# Fitting a minibinder to a bacterial rhodanese-related sulfurtransferase

A loop arginine stands out on this target, a bacterial rhodanese-related sulfurtransferase. It meets the starting design, a 64-residue minibinder, through charge, hydrogen bonding and packing at once. Every structure and change in binding described here is computed, and none is measured.

Target sequence: MFGKGKQEPQAPRDWFDDGGSQLAWLQAWYMSNCDGDWEHSYGVSIDTLDNPGWSVRISLVGSWLSDRPFERVTVERAEHDWVHAWVEGDDFRIMCGPLNLSEGLWMFREWVRPDWMNQGNNGTT

Starting binder: SIYEELDRAFEAGNMTIEQLQEYIERLEKLAAELERRRAPDSEWLRAMHYLNRARRAKAKLEAQ

The two are predicted to dock like this:
Amino acid sequence: MFGKGKQEPQAPRDWFDDGGSQLAWLQAWYMSNCDGDWEHSYGVSIDTLDNPGWSVRISLVGSWLSDRPFERVTVERAEHDWVHAWVEGDDFRIMCGPLNLSEGLWMFREWVRPDWMNQGNNGTT
Amino acid sequence: SIYEELDRAFEAGNMTIEQLQEYIERLEKLAAELERRRAPDSEWLRAMHYLNRARRAKAKLEAQ
């Protein structure tokens, strides 16, 4: 930001546009839950682990997801390349390696809304 | 649009349970249509935002 001069004028913001990024998608999902009340008690936390890695907790309280099943994911490829995702009580949980945060967030996104419109592969790998 | 209508109704702050239920039903039909058309996530999450607001507002009135 600093040291490169002024930003160009910004386009109008669409709060729900994810731009293809998993973080922006999570922001849009979070905004979809914000009603002036929910966000004072619930939300998303993202912390680091000393393994190293990431720990994510995404509250499902008051959402349409509260009775949707999620098959636990356990992916372990290497010491620093792993993702675990599961539902625990009213939370979607992710724990993952230091470079797997976007992959974990994609697992949440895919569970919330499987995007079969944009799937150019699989079902066909 | 239903969203502009709802924005005005929420700002006024005087919707009844029956009015909220009618909006919920309209939003549920919209969400089902968005699913059938495989609409972009941005459109779908926008619909979910209003549906969350309406459902929670209705539940809050029912708890009084």

The binder's third helix makes most of the initial contacts. Its D41 forms salt bridges with target R109 and that loop arginine, R113. Binder W44 lies against target W64, V112 and R113, and binder L45 against target W25, A28 and W29. Farther along, binder R56 and K60 reach the target's acidic loop at D35 and D37. Each trial mutates the best binder so far, called the parent.

## The arginine and the acidic loop

Do E35N and N52S damage the interface? No, they are predicted to benefit binding, and both enter the parent. In the binder's second helix, E35 only grazes target R113 and W116, whereas N35 hydrogen-bonds to R113 and rests on M117. In the third helix, N52S gives up a hydrogen bond to the backbone of target S32. The new bond may outweigh that loss, but neither mutation is tested alone.

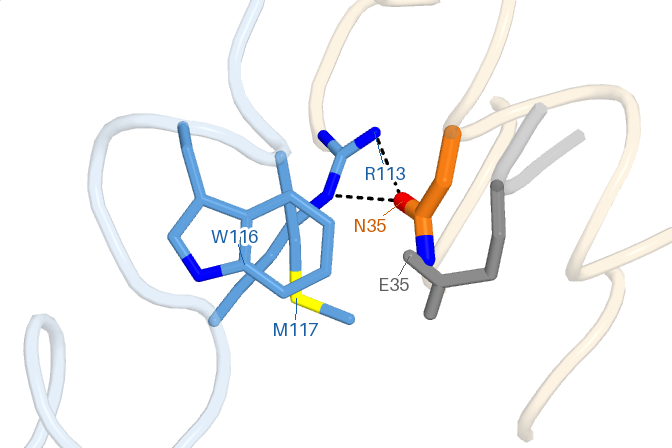
E35N beside target R113, W116 and M117, with the old side chain gray, the new one orange and target residues blue. Throughout, dashed lines are the polar contacts of just the one model drawn; the text counts only contacts that most of the models share.

Which way does affinity move with W44F, L45S and R56V? Sharply downward in the prediction, so the parent stays. No reliable pose emerges, leaving only the old contacts as clues. Binder W44 and L45 cover largely hydrophobic surface, while R56 pairs with target D35 and hydrogen-bonds to target N33 and G62. Shrinking all three plausibly removes too much support from the third helix.

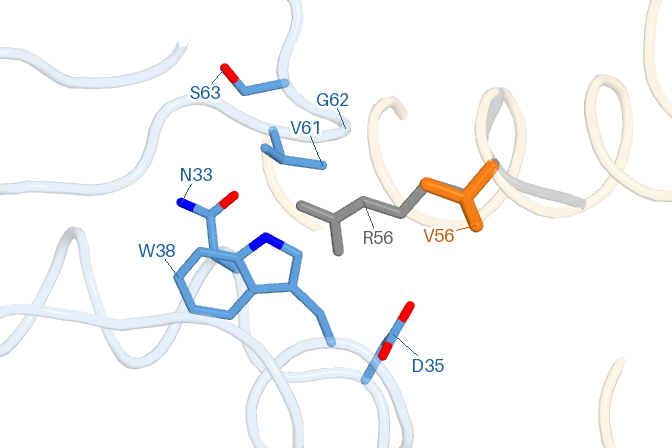
R56V near target N33, D35, W38 and G62, with the variant laid onto the parent's pose.

Would dropping R38G, S52K and R56T from the panel mean missing a better binder? Yes, this variant is predicted to bind better and becomes the parent. Where S52 hardly reaches the target, K52 forms a salt bridge with target D35 and hydrogen-bonds to the backbone of target N33. Binder T56 gives up arginine's wider network but hydrogen-bonds to the same aspartate, so lysine seems to inherit arginine's role. In the binder's loop, G38 loses most contact with target N118. The pose also shifts, bringing binder L45 onto target W25 and binder H49 onto target M31.

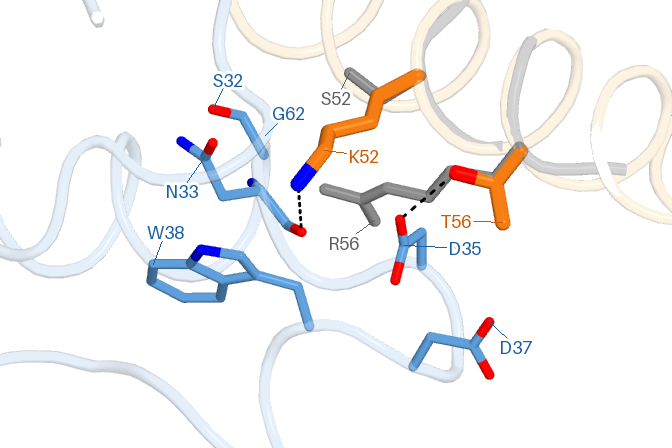
R56T and S52K near target N33, D35 and W38, with the old binder laid onto the new pose.

Is the interface harmed by N35D, R36H and T56A? Yes, predicted binding suffers, and the parent is kept. Binder N35D trades a hydrogen bond to target R113 for a salt bridge and leaves target M117. Neighboring position 36 makes little contact either way. Binder A56 still touches target D35 but has no hydroxyl to bond with it, a loss the new salt bridge may not repay.

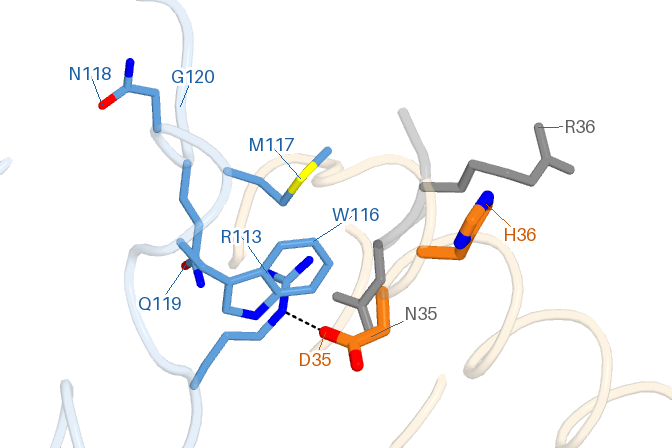
N35D and R36H near target R113, M117 and G120.

## The aromatic patch and its rim

Where do W44Y, L45I and R46L take affinity? Far down, by prediction, with no trustworthy pose, and the parent stands. Its W44 lies on target W64 and V112, its L45 among target F16, W25, A28, W29 and S32, and its R46 on target F16. The replacements can all pack against nonpolar surface, so shape may be the difficulty: tyrosine has a smaller ring system, and isoleucine branches nearer the backbone.

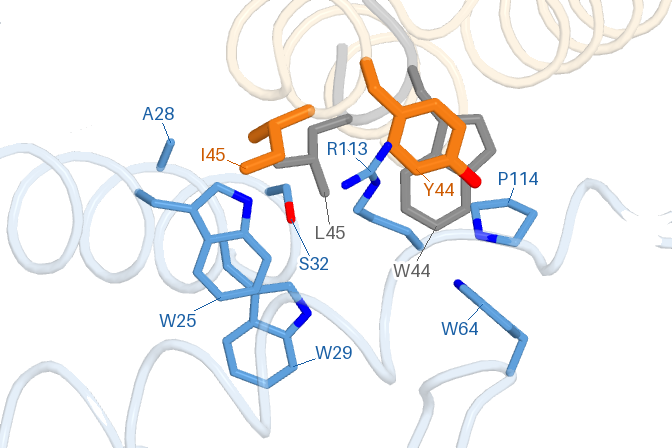
L45I and W44Y near target W25, W29, W64 and R113.

If G38Y, D41T and H49F are left out, is a better binder missed? No, computed binding declines steeply, and none is carried forward. Binder T41 still touches target W25 but loses the hydrogen bond to it, along with the salt bridges to target R109 and R113. Binder F49 adds packing on target W15 but cannot make histidine's hydrogen bonds to the target backbone at M31 and C34. Binder Y38 finds no steady partner. The lost polar contacts probably outweigh the added packing.

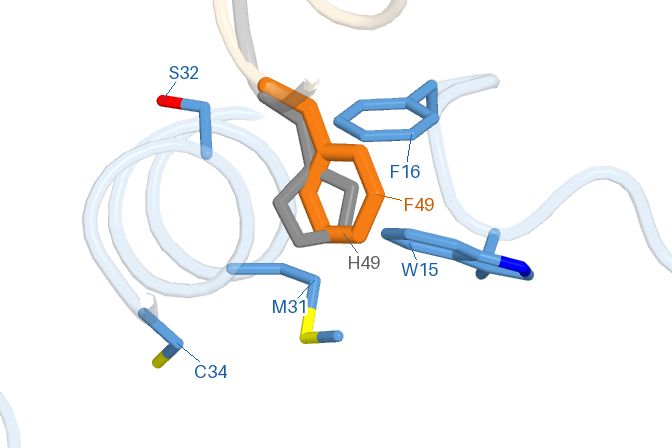
H49F beside target W15, F16, M31 and C34.

Do R36I, G38E and S42N weaken the interface? Yes, binding is expected to suffer, so the parent remains. Binder I36 loses a glancing contact with target G120, and E38, like the glycine it replaces, only skims the target. Binder N42 keeps serine's packing on target F16 and adds a hydrogen bond to target D14. These contacts do not explain the decline.

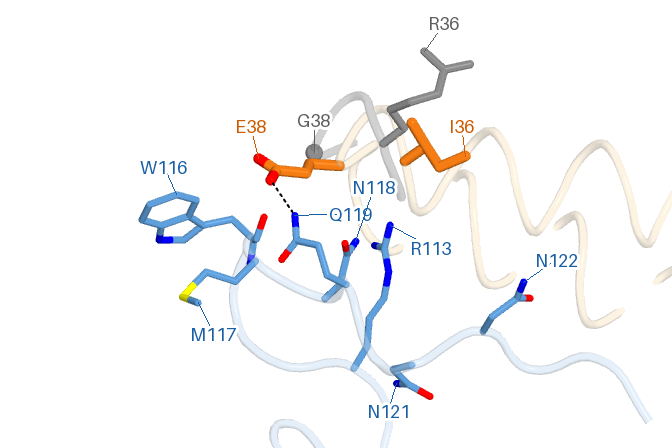
G38E and R36I near target R113, M117, N118 and Q119.

How does affinity respond to A39M, D41F and K52M? It is predicted to fall a long way, and the parent is unchanged. The variant has no dependable pose. In the parent, A39 makes a backbone hydrogen bond with target R113, D41 pairs with the target's arginines, and K52 pairs with target D35. Removing complementary charges at both ends of the site is a plausible cause.

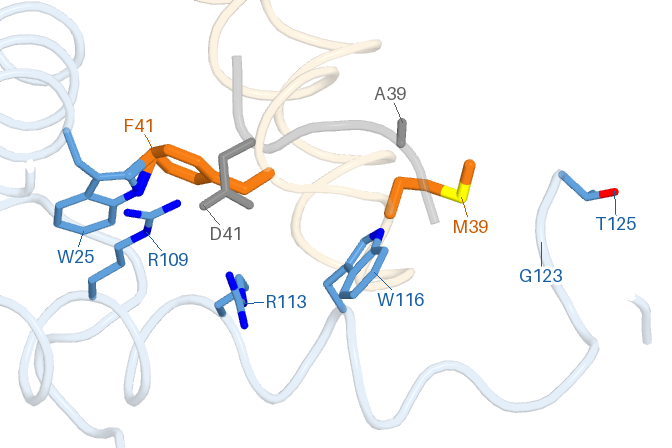
D41F and A39M near target W25, R109 and R113.

Would skipping L34F, G38L and L45A cost us a better binder? No, modelled binding is far weaker, and the mutations are discarded. The parent's L34 and G38 only brush the target, while its L45 fills the patch around target W25 and W29. Alanine could leave a hollow there, but without a credible pose, the bulkier residues at binder positions 34 and 38 cannot be excused.

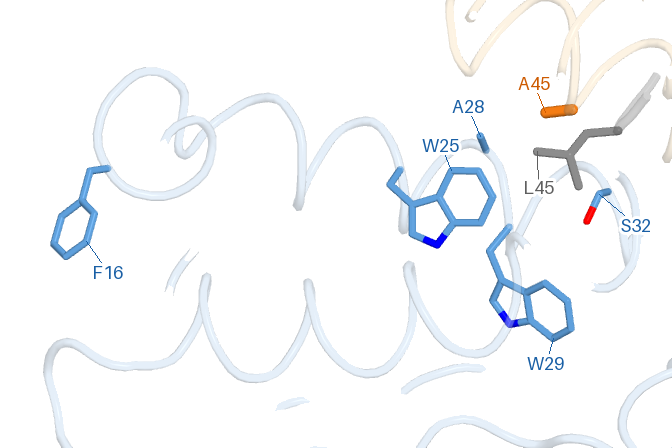
L45A among target F16, W25, A28, W29 and S32.

Does the combination R36D, G38L and D41E hurt the interface? Yes, predicted binding weakens, and the parent stays. Binder E41 keeps aspartate's salt bridges, L38 gains packing on target W116, and D36 has no lasting contact. However, the pose shifts, and target R113 loses its hydrogen bonds with binder N35 and A39 and its packing with binder W44. Glutamate's extra length or leucine's bulk may displace the binder.

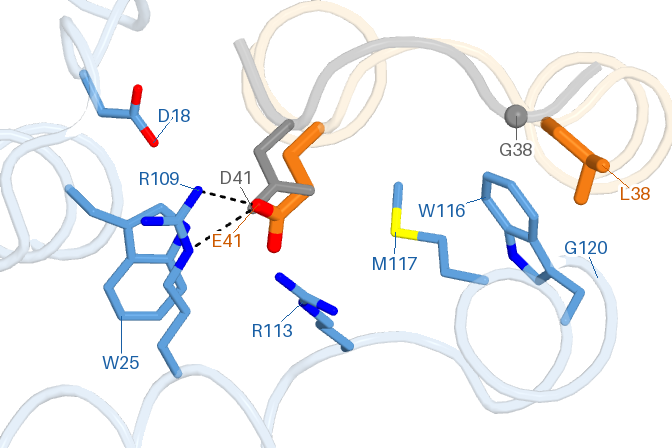
D41E and G38L near target W25, R109, R113 and W116.

## The flanking loops and the third helix

In which direction do N35R, R46K and R53D send affinity? Steeply downward, as computed, so none is kept. Binder R35 rests on target P114 and loses asparagine's hydrogen bond to target R113. Binder D53 scarcely reaches target D35, on which arginine packs, while K46 stays on target F16. The pose shifts, and binder A39 and W44 lose contacts with target R113. Like charges placed near both the target's arginine and its acidic loop may be responsible.

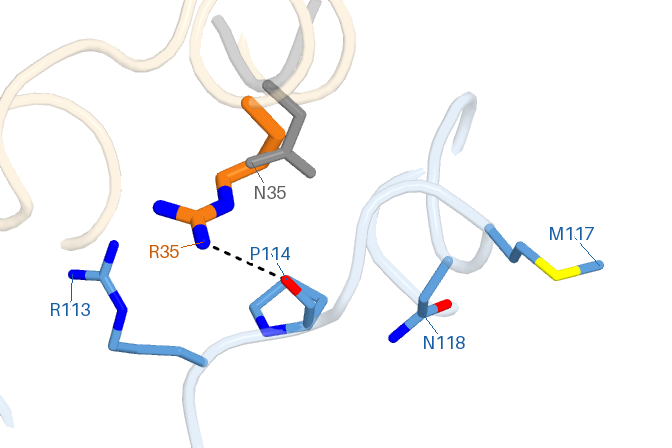
N35R beside target R113, P114 and M117.

Is a better binder lost by setting aside G38R, P40S and K52N? No, predicted binding declines, and the parent continues. In the binder's loop, glancing contacts become firmer: R38 lies on target W116, and S40 makes a backbone hydrogen bond with target R113. Binder N52 bonds to the backbone of target S32 but lacks lysine's hold on target N33 and D35. That loss seems to outweigh the gains.

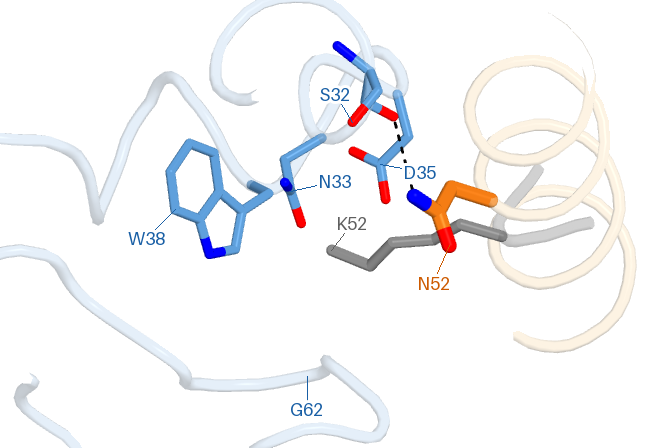
K52N near target S32, N33 and D35.

Do R37Y, L45A and R46K damage the interface? Yes, binding is predicted to suffer, and the parent is retained. Of leucine's broad patch, binder A45 reaches only target A28. Binder K46 leaves target F16, and position 37 has no steady contact before or after. The pose shifts, and binder D41 loses its hydrogen bond to target W25. Poor filling is again a likely cause, although this trial shows that L45A can still allow a modelled pose.

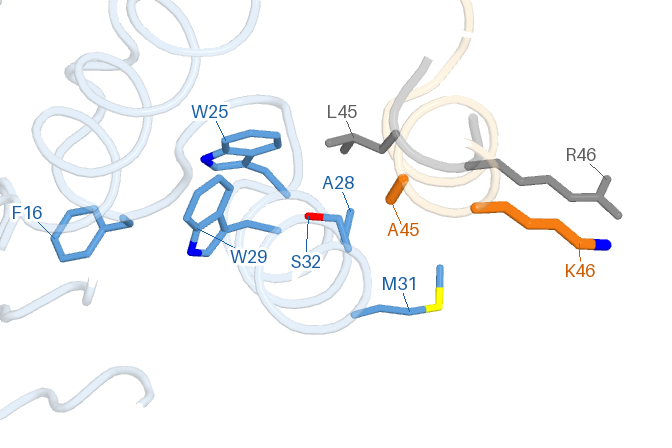
L45A and R46K near target F16, W25, A28 and M31.

Which way do G38N, D41N and W44F move affinity? Far downward in the model, so the parent holds. Binder N41 hydrogen-bonds to target R113 but forfeits the salt bridges and the hydrogen bond to target W25. Binder F44 keeps target W64 and R113 but no longer reaches V112. Closer contact between binder N38 and target N118 apparently cannot offset the missing charge and smaller ring.

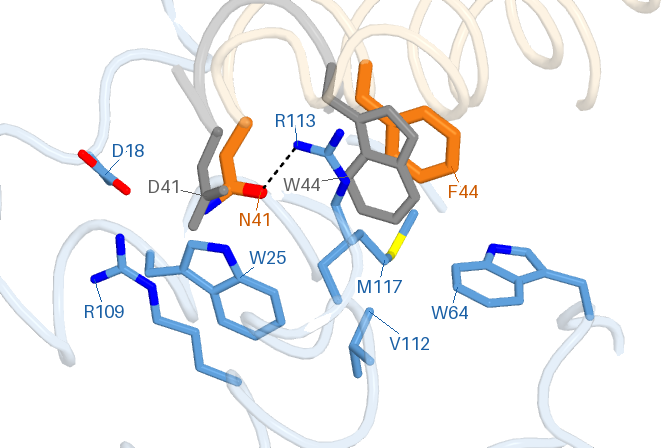
D41N and W44F near target W25, W64, R109, V112 and R113.

Would omitting R36L and K52E mean overlooking a better binder? No, predicted binding drops heavily, no convincing pose is found, and neither mutation is kept. The parent's R36 merely grazes target G120, whereas its K52 forms a salt bridge with target D35. Glutamate would turn that attraction into repulsion, making it the likelier cause.

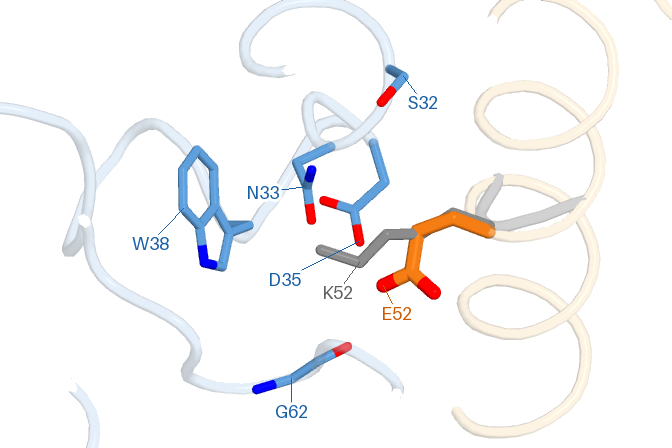
K52E near target N33 and D35, with the variant laid onto the parent's pose.

Is the interface damaged by I24V, A31Y and M48R? No, binding is predicted to benefit, and all three are carried forward. Binder R48 keeps methionine's packing on target W64 and adds hydrogen bonds to target S32, N33 and the backbone of S63. In the second helix, binder Y31 reaches the same tryptophan, where alanine has no steady contact, while position 24 stays out of the interface. Binder K52 also settles on target W64, and binder R46 gains a salt bridge with target D14. Enclosing the ring while satisfying nearby polar groups plausibly explains the gain.

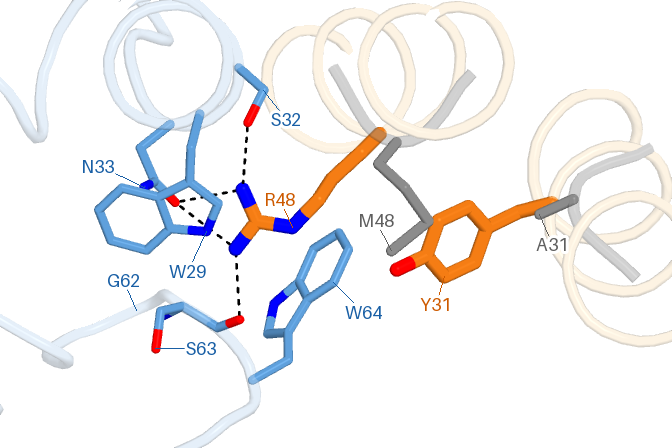
M48R and A31Y near target S32, N33, S63 and W64.

## The whole interface

The best design carries I24V, A31Y, E35N, R38G, M48R, N52K and R56T relative to the start, and is predicted to bind far better, with a confidently modelled interface.

Final binder: SIYEELDRAFEAGNMTIEQLQEYVERLEKLYAELNRRGAPDSEWLRARHYLKRARTAKAKLEAQ

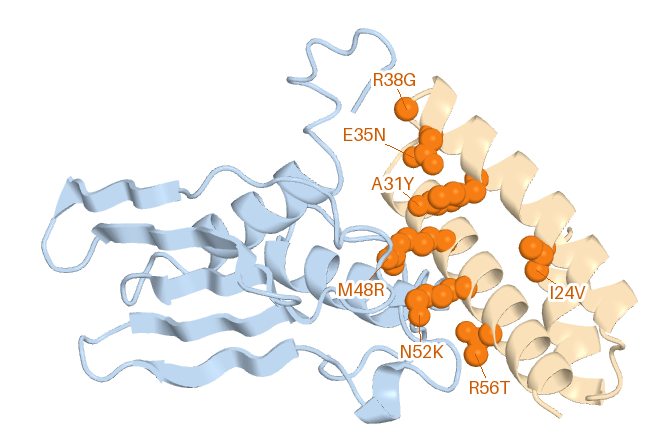
The final complex, with the target pale blue, the binder pale orange and side chains that differ from the start as orange spheres.

Because mutations come in groups, each position's preference is an inference. The predictions favor a binder helix with a hydrophobic middle and oppositely charged ends. At one end, aspartate at 41 suits target R109, R113 and W25, supported by binder N35 and the backbone at 39. In the middle, tryptophan at 44 and leucine at 45 fill nonpolar surface, while histidine at 49 both packs and bonds to the target's backbone. At the other end, lysine at 52 and threonine at 56 engage target D35. Tyrosine at 31 and arginine at 48 are favored together around target W64.

The predictions disfavor variants that neutralize or lengthen binder D41, shrink or reshape its W44 and L45, remove hydrogen bonding at 49 or 56, or bring acidic side chains toward the target's acidic loop. Extra contacts from the binder's loop do not appear to compensate for such losses.